# Shaping a minibinder against a bacterial UPF0251 protein

Our starting design is a 76-residue minibinder, modelled with two helices against the bacterial UPF0251 protein SAMN05660835_01433.

Starting design: SSISWRNLSEKHKRRFARIAAQYELEEASGKGLDELSRIFMAAFLRRIFKTMKSEEEREEFERLFEEELAKLRAAQ

Target: MRGRWRRRFIEYKPQIKCFKPCGVPFNELHVNVLLHDELEALRLADYEGLYQEECAQRMNISRTTFGRTIESARKKVTDCLLYGKALVIEEGGDTNESGNTNQ

The predicted pose of the binder on its target:
């Protein structure tokens, strides 16, 4: 039985693809790009509160790969929010939008 | 590198507290944030809260949070 979500590609479709400080033009901001697997790692570890072993199992990746993924994700989010950078959600294969917006 | 509450500048401590206050008001509004924003806020808030190791640090945050919350309510 396939799950409700793809492990590498998240069914979650964000309404916001850019998170930035209000009142600062985008072209004046440094940008961190968050990958979809980084976003899923944040959701499992920091939003849902699961420990790394369970997170890795749910994502069908090694604990070592999860550790690198979540560390990268946490640095990007914290860096953006504390230091006023833009956080841009980059598409994964699951979005299938490849820079195209469904019109 | 690890970010901790104790090592944040006063500017960045206040920024964190303002973000936390904004999040509380948006959740209370009944409209709430979309799921993506909630994931980011949860990760950010939980990450920094976990670095507050003492009651003194938590009390410092609470003072800043109440100040920022009051400013936001006054601007409504």

The binder's second helix supplies most of the interface. Its L36, I39 and F40 cover a hydrophobic patch including target F19, L39 and L42, while its F44 rests on target T78, L81 and L82. From the first helix, H12, R15 and I19 reach target L81 through Y83.

Nothing here is measured: every structure and outcome is a computed prediction. Each step swaps binder residues in the template, our best design so far.

## Step 1: E35->I and F40->M

Do E35->I and F40->M make the association less stable?

Result: No, it is predicted to become more stable. I35 keeps the glutamate's contact with target Y12 and adds target Y47. M40 trades the ring's broad hydrophobic contacts for just target F19 and V77, and binder L36 loses its backbone hydrogen bond to target Y12. Isoleucine may suit the tyrosines better, but either swap could explain the gain. Both enter the template.

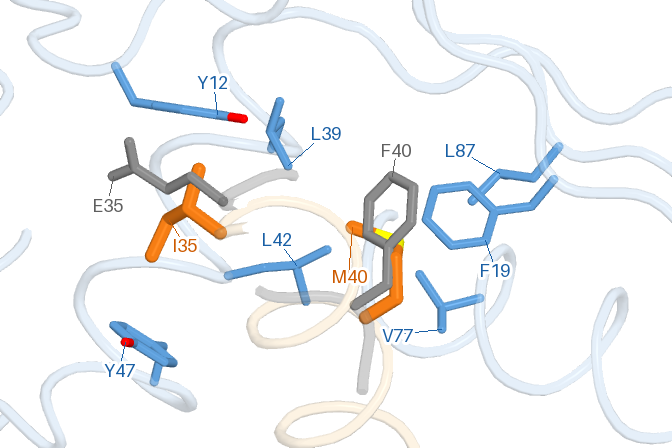
E35->I and F40->M near target Y12, F19, Y47 and V77, with old side chains gray, new ones orange and target residues blue. Throughout, dashed lines are the polar contacts of just the one model drawn; the text follows the consensus of the predictions, so the two can differ.

## Step 2: D34->Y and R47->K

Do D34->Y and R47->K improve binding?

Result: No, predicted binding is far worse. In the template, D34 has no lasting target contact, while R47 forms a salt bridge with target E71 and lies along target R74, K75 and T78. The variant cannot be placed reliably, so we cannot assign blame.

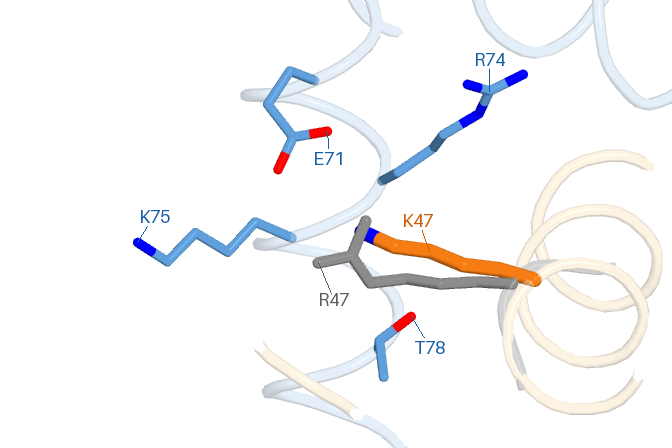
R47->K overlaid on the template's pose, beside target E71, R74, K75 and T78.

## Step 3: F44->Y

Is F44->Y likely to hurt the interaction?

Result: Yes, it is expected to hurt badly. No dependable binding arrangement emerges. Binder F44 sits against target T78, L81 and L82, a largely nonpolar surface where an added hydroxyl may lack room or a suitable partner.

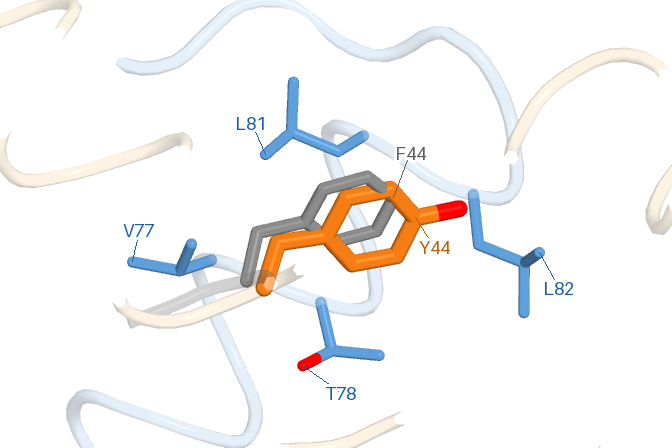
F44->Y beside target V77, T78, L81 and L82.

## Step 4: M40->H

Does M40->H make this a weaker binder?

Result: Yes, a far weaker one, by prediction. Methionine touches target F19 and V77, whereas the histidine variant's placement is uncertain. Phenylalanine and methionine both fit here, which suggests that histidine's polarity is the trouble.

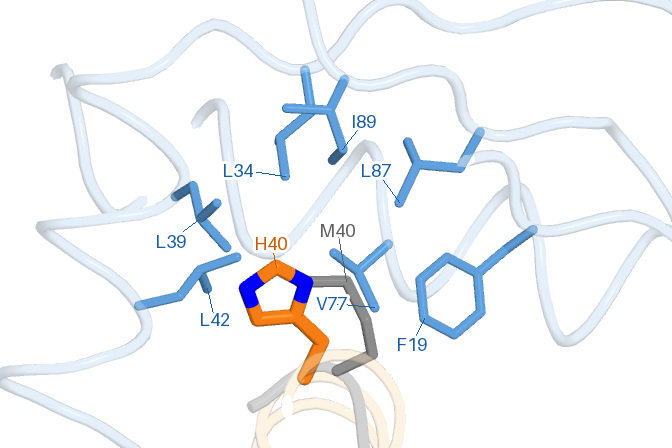
M40->H overlaid on the template's pose, among target F19, L39, L42, V77 and L87.

## Step 5: F44->S

F44->S: good idea or bad idea for binding?

Result: Bad idea; predicted binding drops steeply. Serine removes the ring covering target T78, L81 and L82, and no convincing complex forms. With both a larger and a smaller hydroxyl-bearing residue faring poorly, this site seems to want nonpolar bulk.

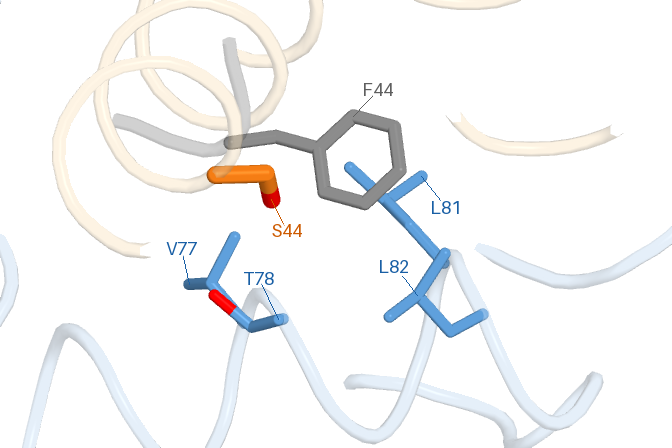
F44->S facing target V77, T78, L81 and L82.

## Step 6: M41->R

Does M41->R destabilize the association?

Result: Yes, the modelled association becomes less stable. Neither residue holds a steady target contact in this comparison, and binder R38 even gains a hydrogen bond to target Y47. The contacts do not explain the loss.

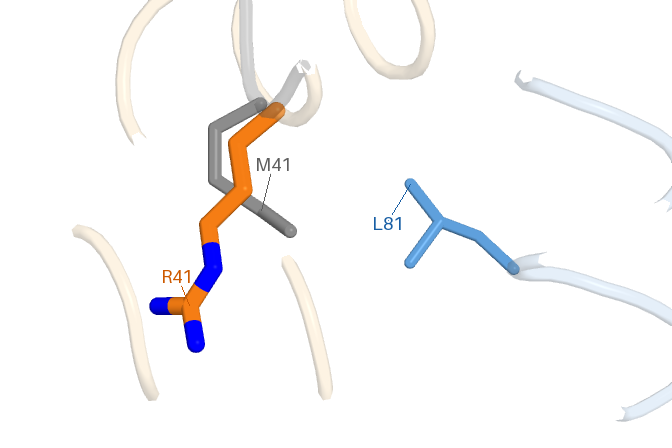
M41->R near target L81.

## Step 7: M41->F and F44->Y

Is binding improved by M41->F with F44->Y?

Result: No, computed binding is much worse. The template's M41 makes no consistent contact, but its F44 meets target T78, L81 and L82. The variant has no trustworthy placement, and step 3 suggests that the tyrosine alone could account for that.

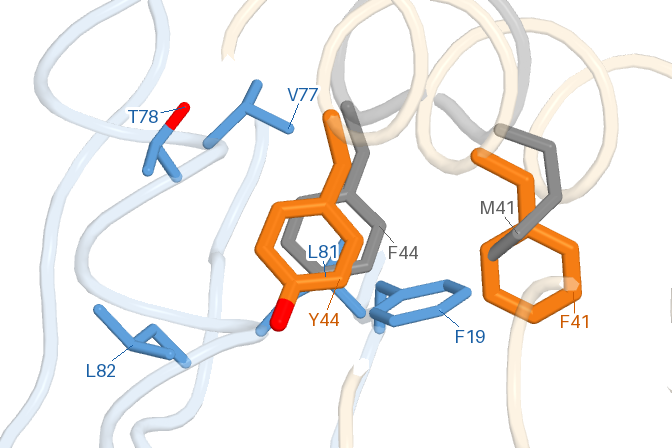
M41->F and F44->Y near target F19, T78, L81 and L82.

## Step 8: H12->K

Would you expect H12->K to hurt the interaction?

Result: Yes, the predicted harm is severe. Binder H12 leans on target L82 and Y83; with lysine, it is unclear how the chains meet. A compact ring may suit these neighbours better than a flexible, charged chain.

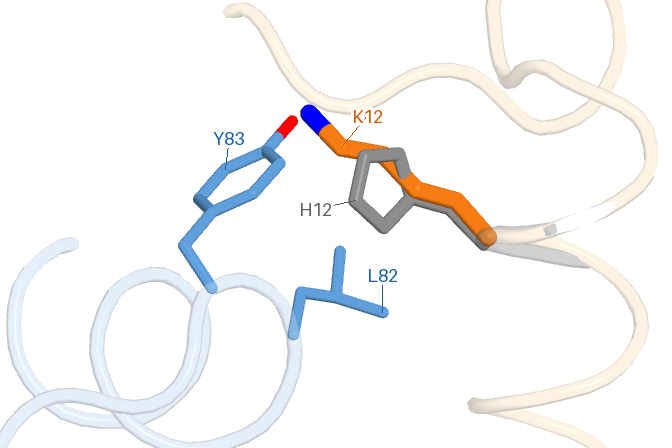
H12->K overlaid on the template's pose, next to target L82 and Y83.

## Step 9: R47->Y

Does R47->Y weaken the binder?

Result: Not weaker; predicted to be far stronger, in fact. Tyrosine gives up the salt bridge to target E71 but stays against target R74, K75 and T78. A neutral ring plausibly covers the hydrocarbon stems of target R74 and K75 without bringing another positive charge close. The swap joins the template.

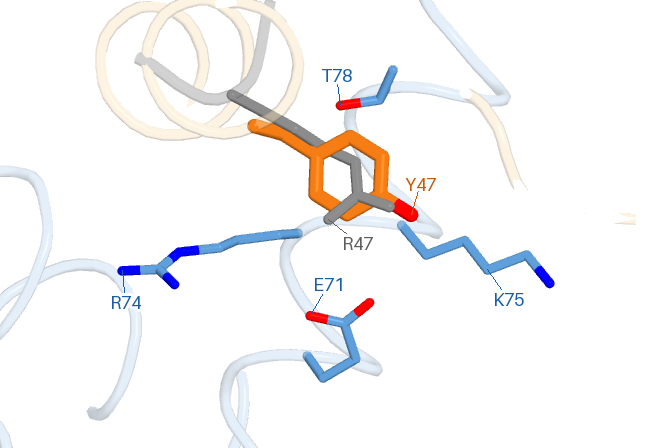
R47->Y beside target E71, R74, K75 and T78.

## Step 10: S37->Y and R46->N

S37->Y with R46->N: good idea or bad?

Result: Good idea, predicted affinity rises. Binder R46 pairs with target D46 but sits near the positive target R74. N46 hydrogen-bonds to that aspartate, probably avoiding the repulsion. Binder S37 only grazes target F19, and Y37 has no steady partner. The contacts point to position 46, though neither swap is tested alone. Both carry forward.

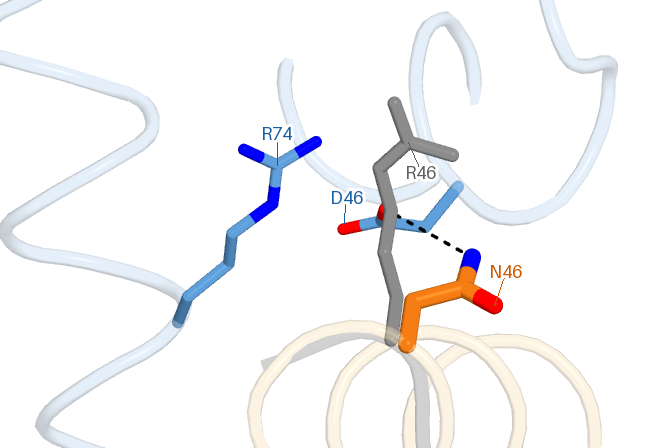
R46->N near target D46 and R74.

## Step 11: F44->H and Y47->H

Do F44->H and Y47->H make the complex less stable?

Result: Yes, far less stable in the prediction. H44 retains phenylalanine's neighbours and adds a hydrogen bond to target T78. H47 loses the contact with target K75 and the hydrogen bond to target E71 that the template's tyrosine now makes. Polarity at 44, shorter reach at 47, or both may be responsible.

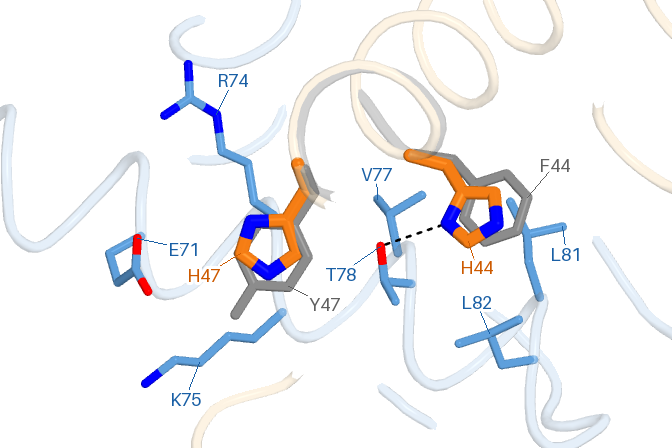
F44->H and Y47->H along target E71, K75, T78, L81 and L82.

## Step 12: M40->L and Y47->R

Do M40->L and Y47->R improve binding?

Result: No, they make predicted binding worse. Leucine keeps methionine's contacts with target F19, V77 and L87. Arginine regains the salt bridge to target E71 but leaves target K75, and binder N46 loses its hydrogen bond to target D46. Given step 9, arginine is the likelier cause.

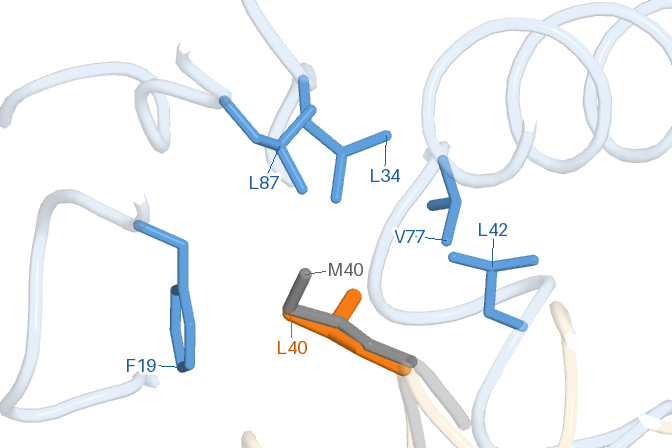
M40->L among target F19, L34, L42, V77 and L87.

## Step 13: R38->I and F44->Q

Are R38->I and F44->Q likely to hurt the interaction?

Result: Yes, the expected damage is large. In the template, R38 rests on target Y47 and F44 on target T78, L81 and L82. The variant finds no reliable fit. Polar glutamine matches the pattern at 44, although the other swap may contribute.

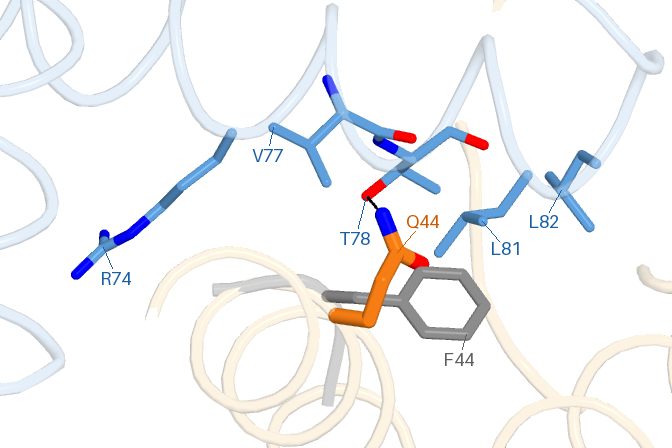
F44->Q near target R74, T78, L81 and L82.

## Step 14: L36->F

Does L36->F give us a weaker binder?

Result: Yes, it is modelled as much weaker. Phenylalanine keeps leucine's contacts with target F19 and L39 and adds target I16 and I89, but the binder shifts. Its W5 and R6 engage target D46 through E48, while its I3, L8 and H12 leave target T78, L82 and Y83, respectively. The larger ring may pry the binder out of position.

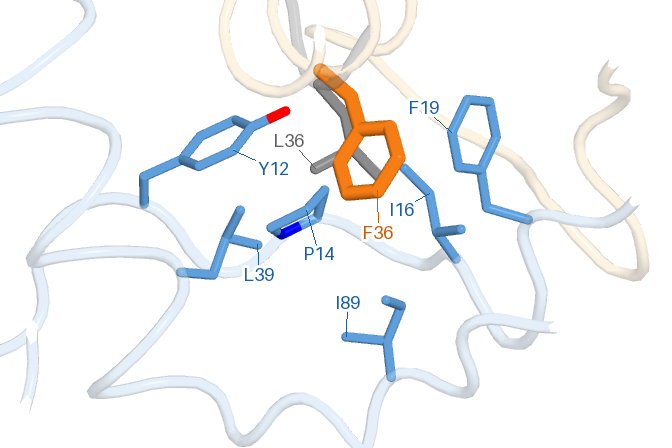
L36->F among target I16, F19, L39 and I89.

## Step 15: I39->K and A43->R

I39->K plus A43->R: good or bad for binding?

Result: Bad; computed binding falls sharply. Binder I39 touches target L42, R43 and Y47, and binder A43 tucks against target L42 and D46. The variant's position is unresolved, but lysine could repel target R43, and arginine may overfill alanine's space.

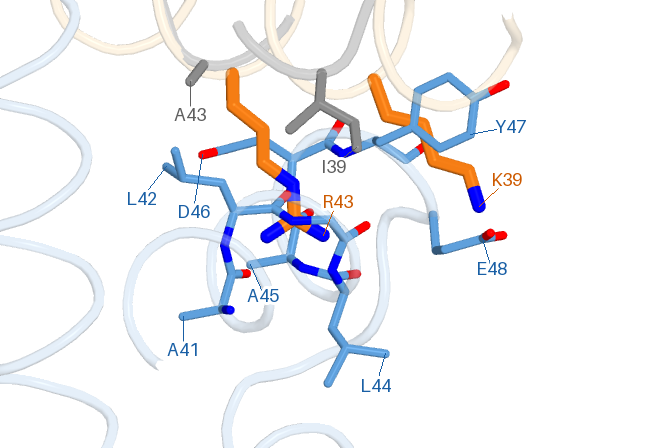
I39->K and A43->R overlaid on the template's pose, by target L42, R43, D46 and Y47.

## Step 16: I35->N and Y37->N

Do I35->N and Y37->N loosen the association?

Result: Yes, its predicted stability falls greatly. N35 replaces isoleucine's packing against target Y47 with a hydrogen bond. N37 just brushes target F19, where tyrosine has no lasting contact, and binder Y47 loses its hydrogen bond to target E71. Lost nonpolar packing may matter, but the swaps' effects cannot be separated.

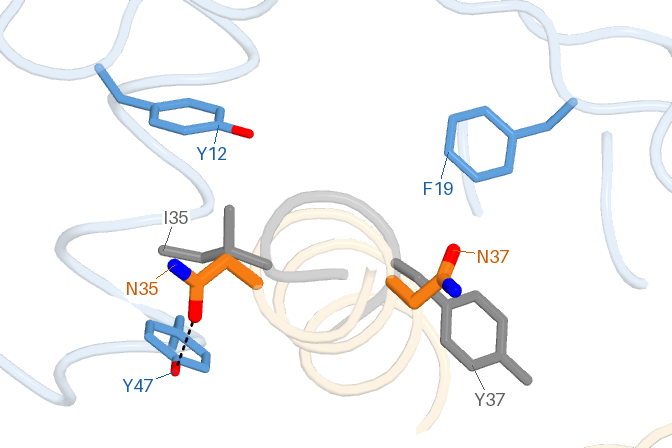
I35->N and Y37->N near target Y12, F19 and Y47.

## Step 17: D34->N and N46->I

Does binding improve with D34->N and N46->I?

Result: No, it is predicted to worsen. Position 34 goes from no steady contact to skimming target I16. I46 touches target D46 but cannot replace asparagine's hydrogen bond, and binder A43 loses contact with that aspartate. The acidic group probably prefers a polar partner.

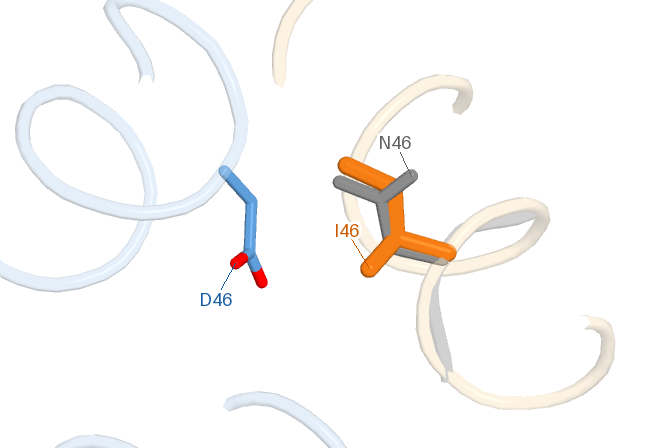
N46->I beside target D46.

## The final design

The best design is the template from step 10, carrying E35->I, S37->Y, F40->M, R46->N and R47->Y. It is predicted to bind far better than the start, with a confidently modelled interface.

Final sequence: SSISWRNLSEKHKRRFARIAAQYELEEASGKGLDILYRIMMAAFLNYIFKTMKSEEEREEFERLFEEELAKLRAAQ

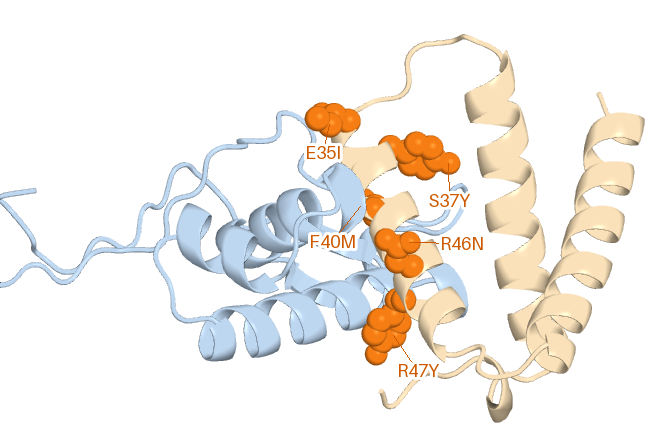
The whole final complex, target pale blue and binder pale orange, with side chains that differ from the start as orange spheres.

## What does this target want from a binder?

The predictions favor a hydrophobic helix face: binder F44 on target T78, L81 and L82; binder M40 on target F19, V77 and L87; and binder I35, L36, I39 and a small A43 alongside. On the first helix, they favor keeping H12 by target Y83.

Near target R74, they favor neutral side chains that can hydrogen-bond. Binder Y47, reaching target E71, has the clearest support; binder N46, facing target D46, is supported only by paired swaps.

They disfavor polar residues at binder positions 40 and 44, phenylalanine at 36, arginine at 41 and lysine at 12, as well as long, positive side chains at 39 and 43 together.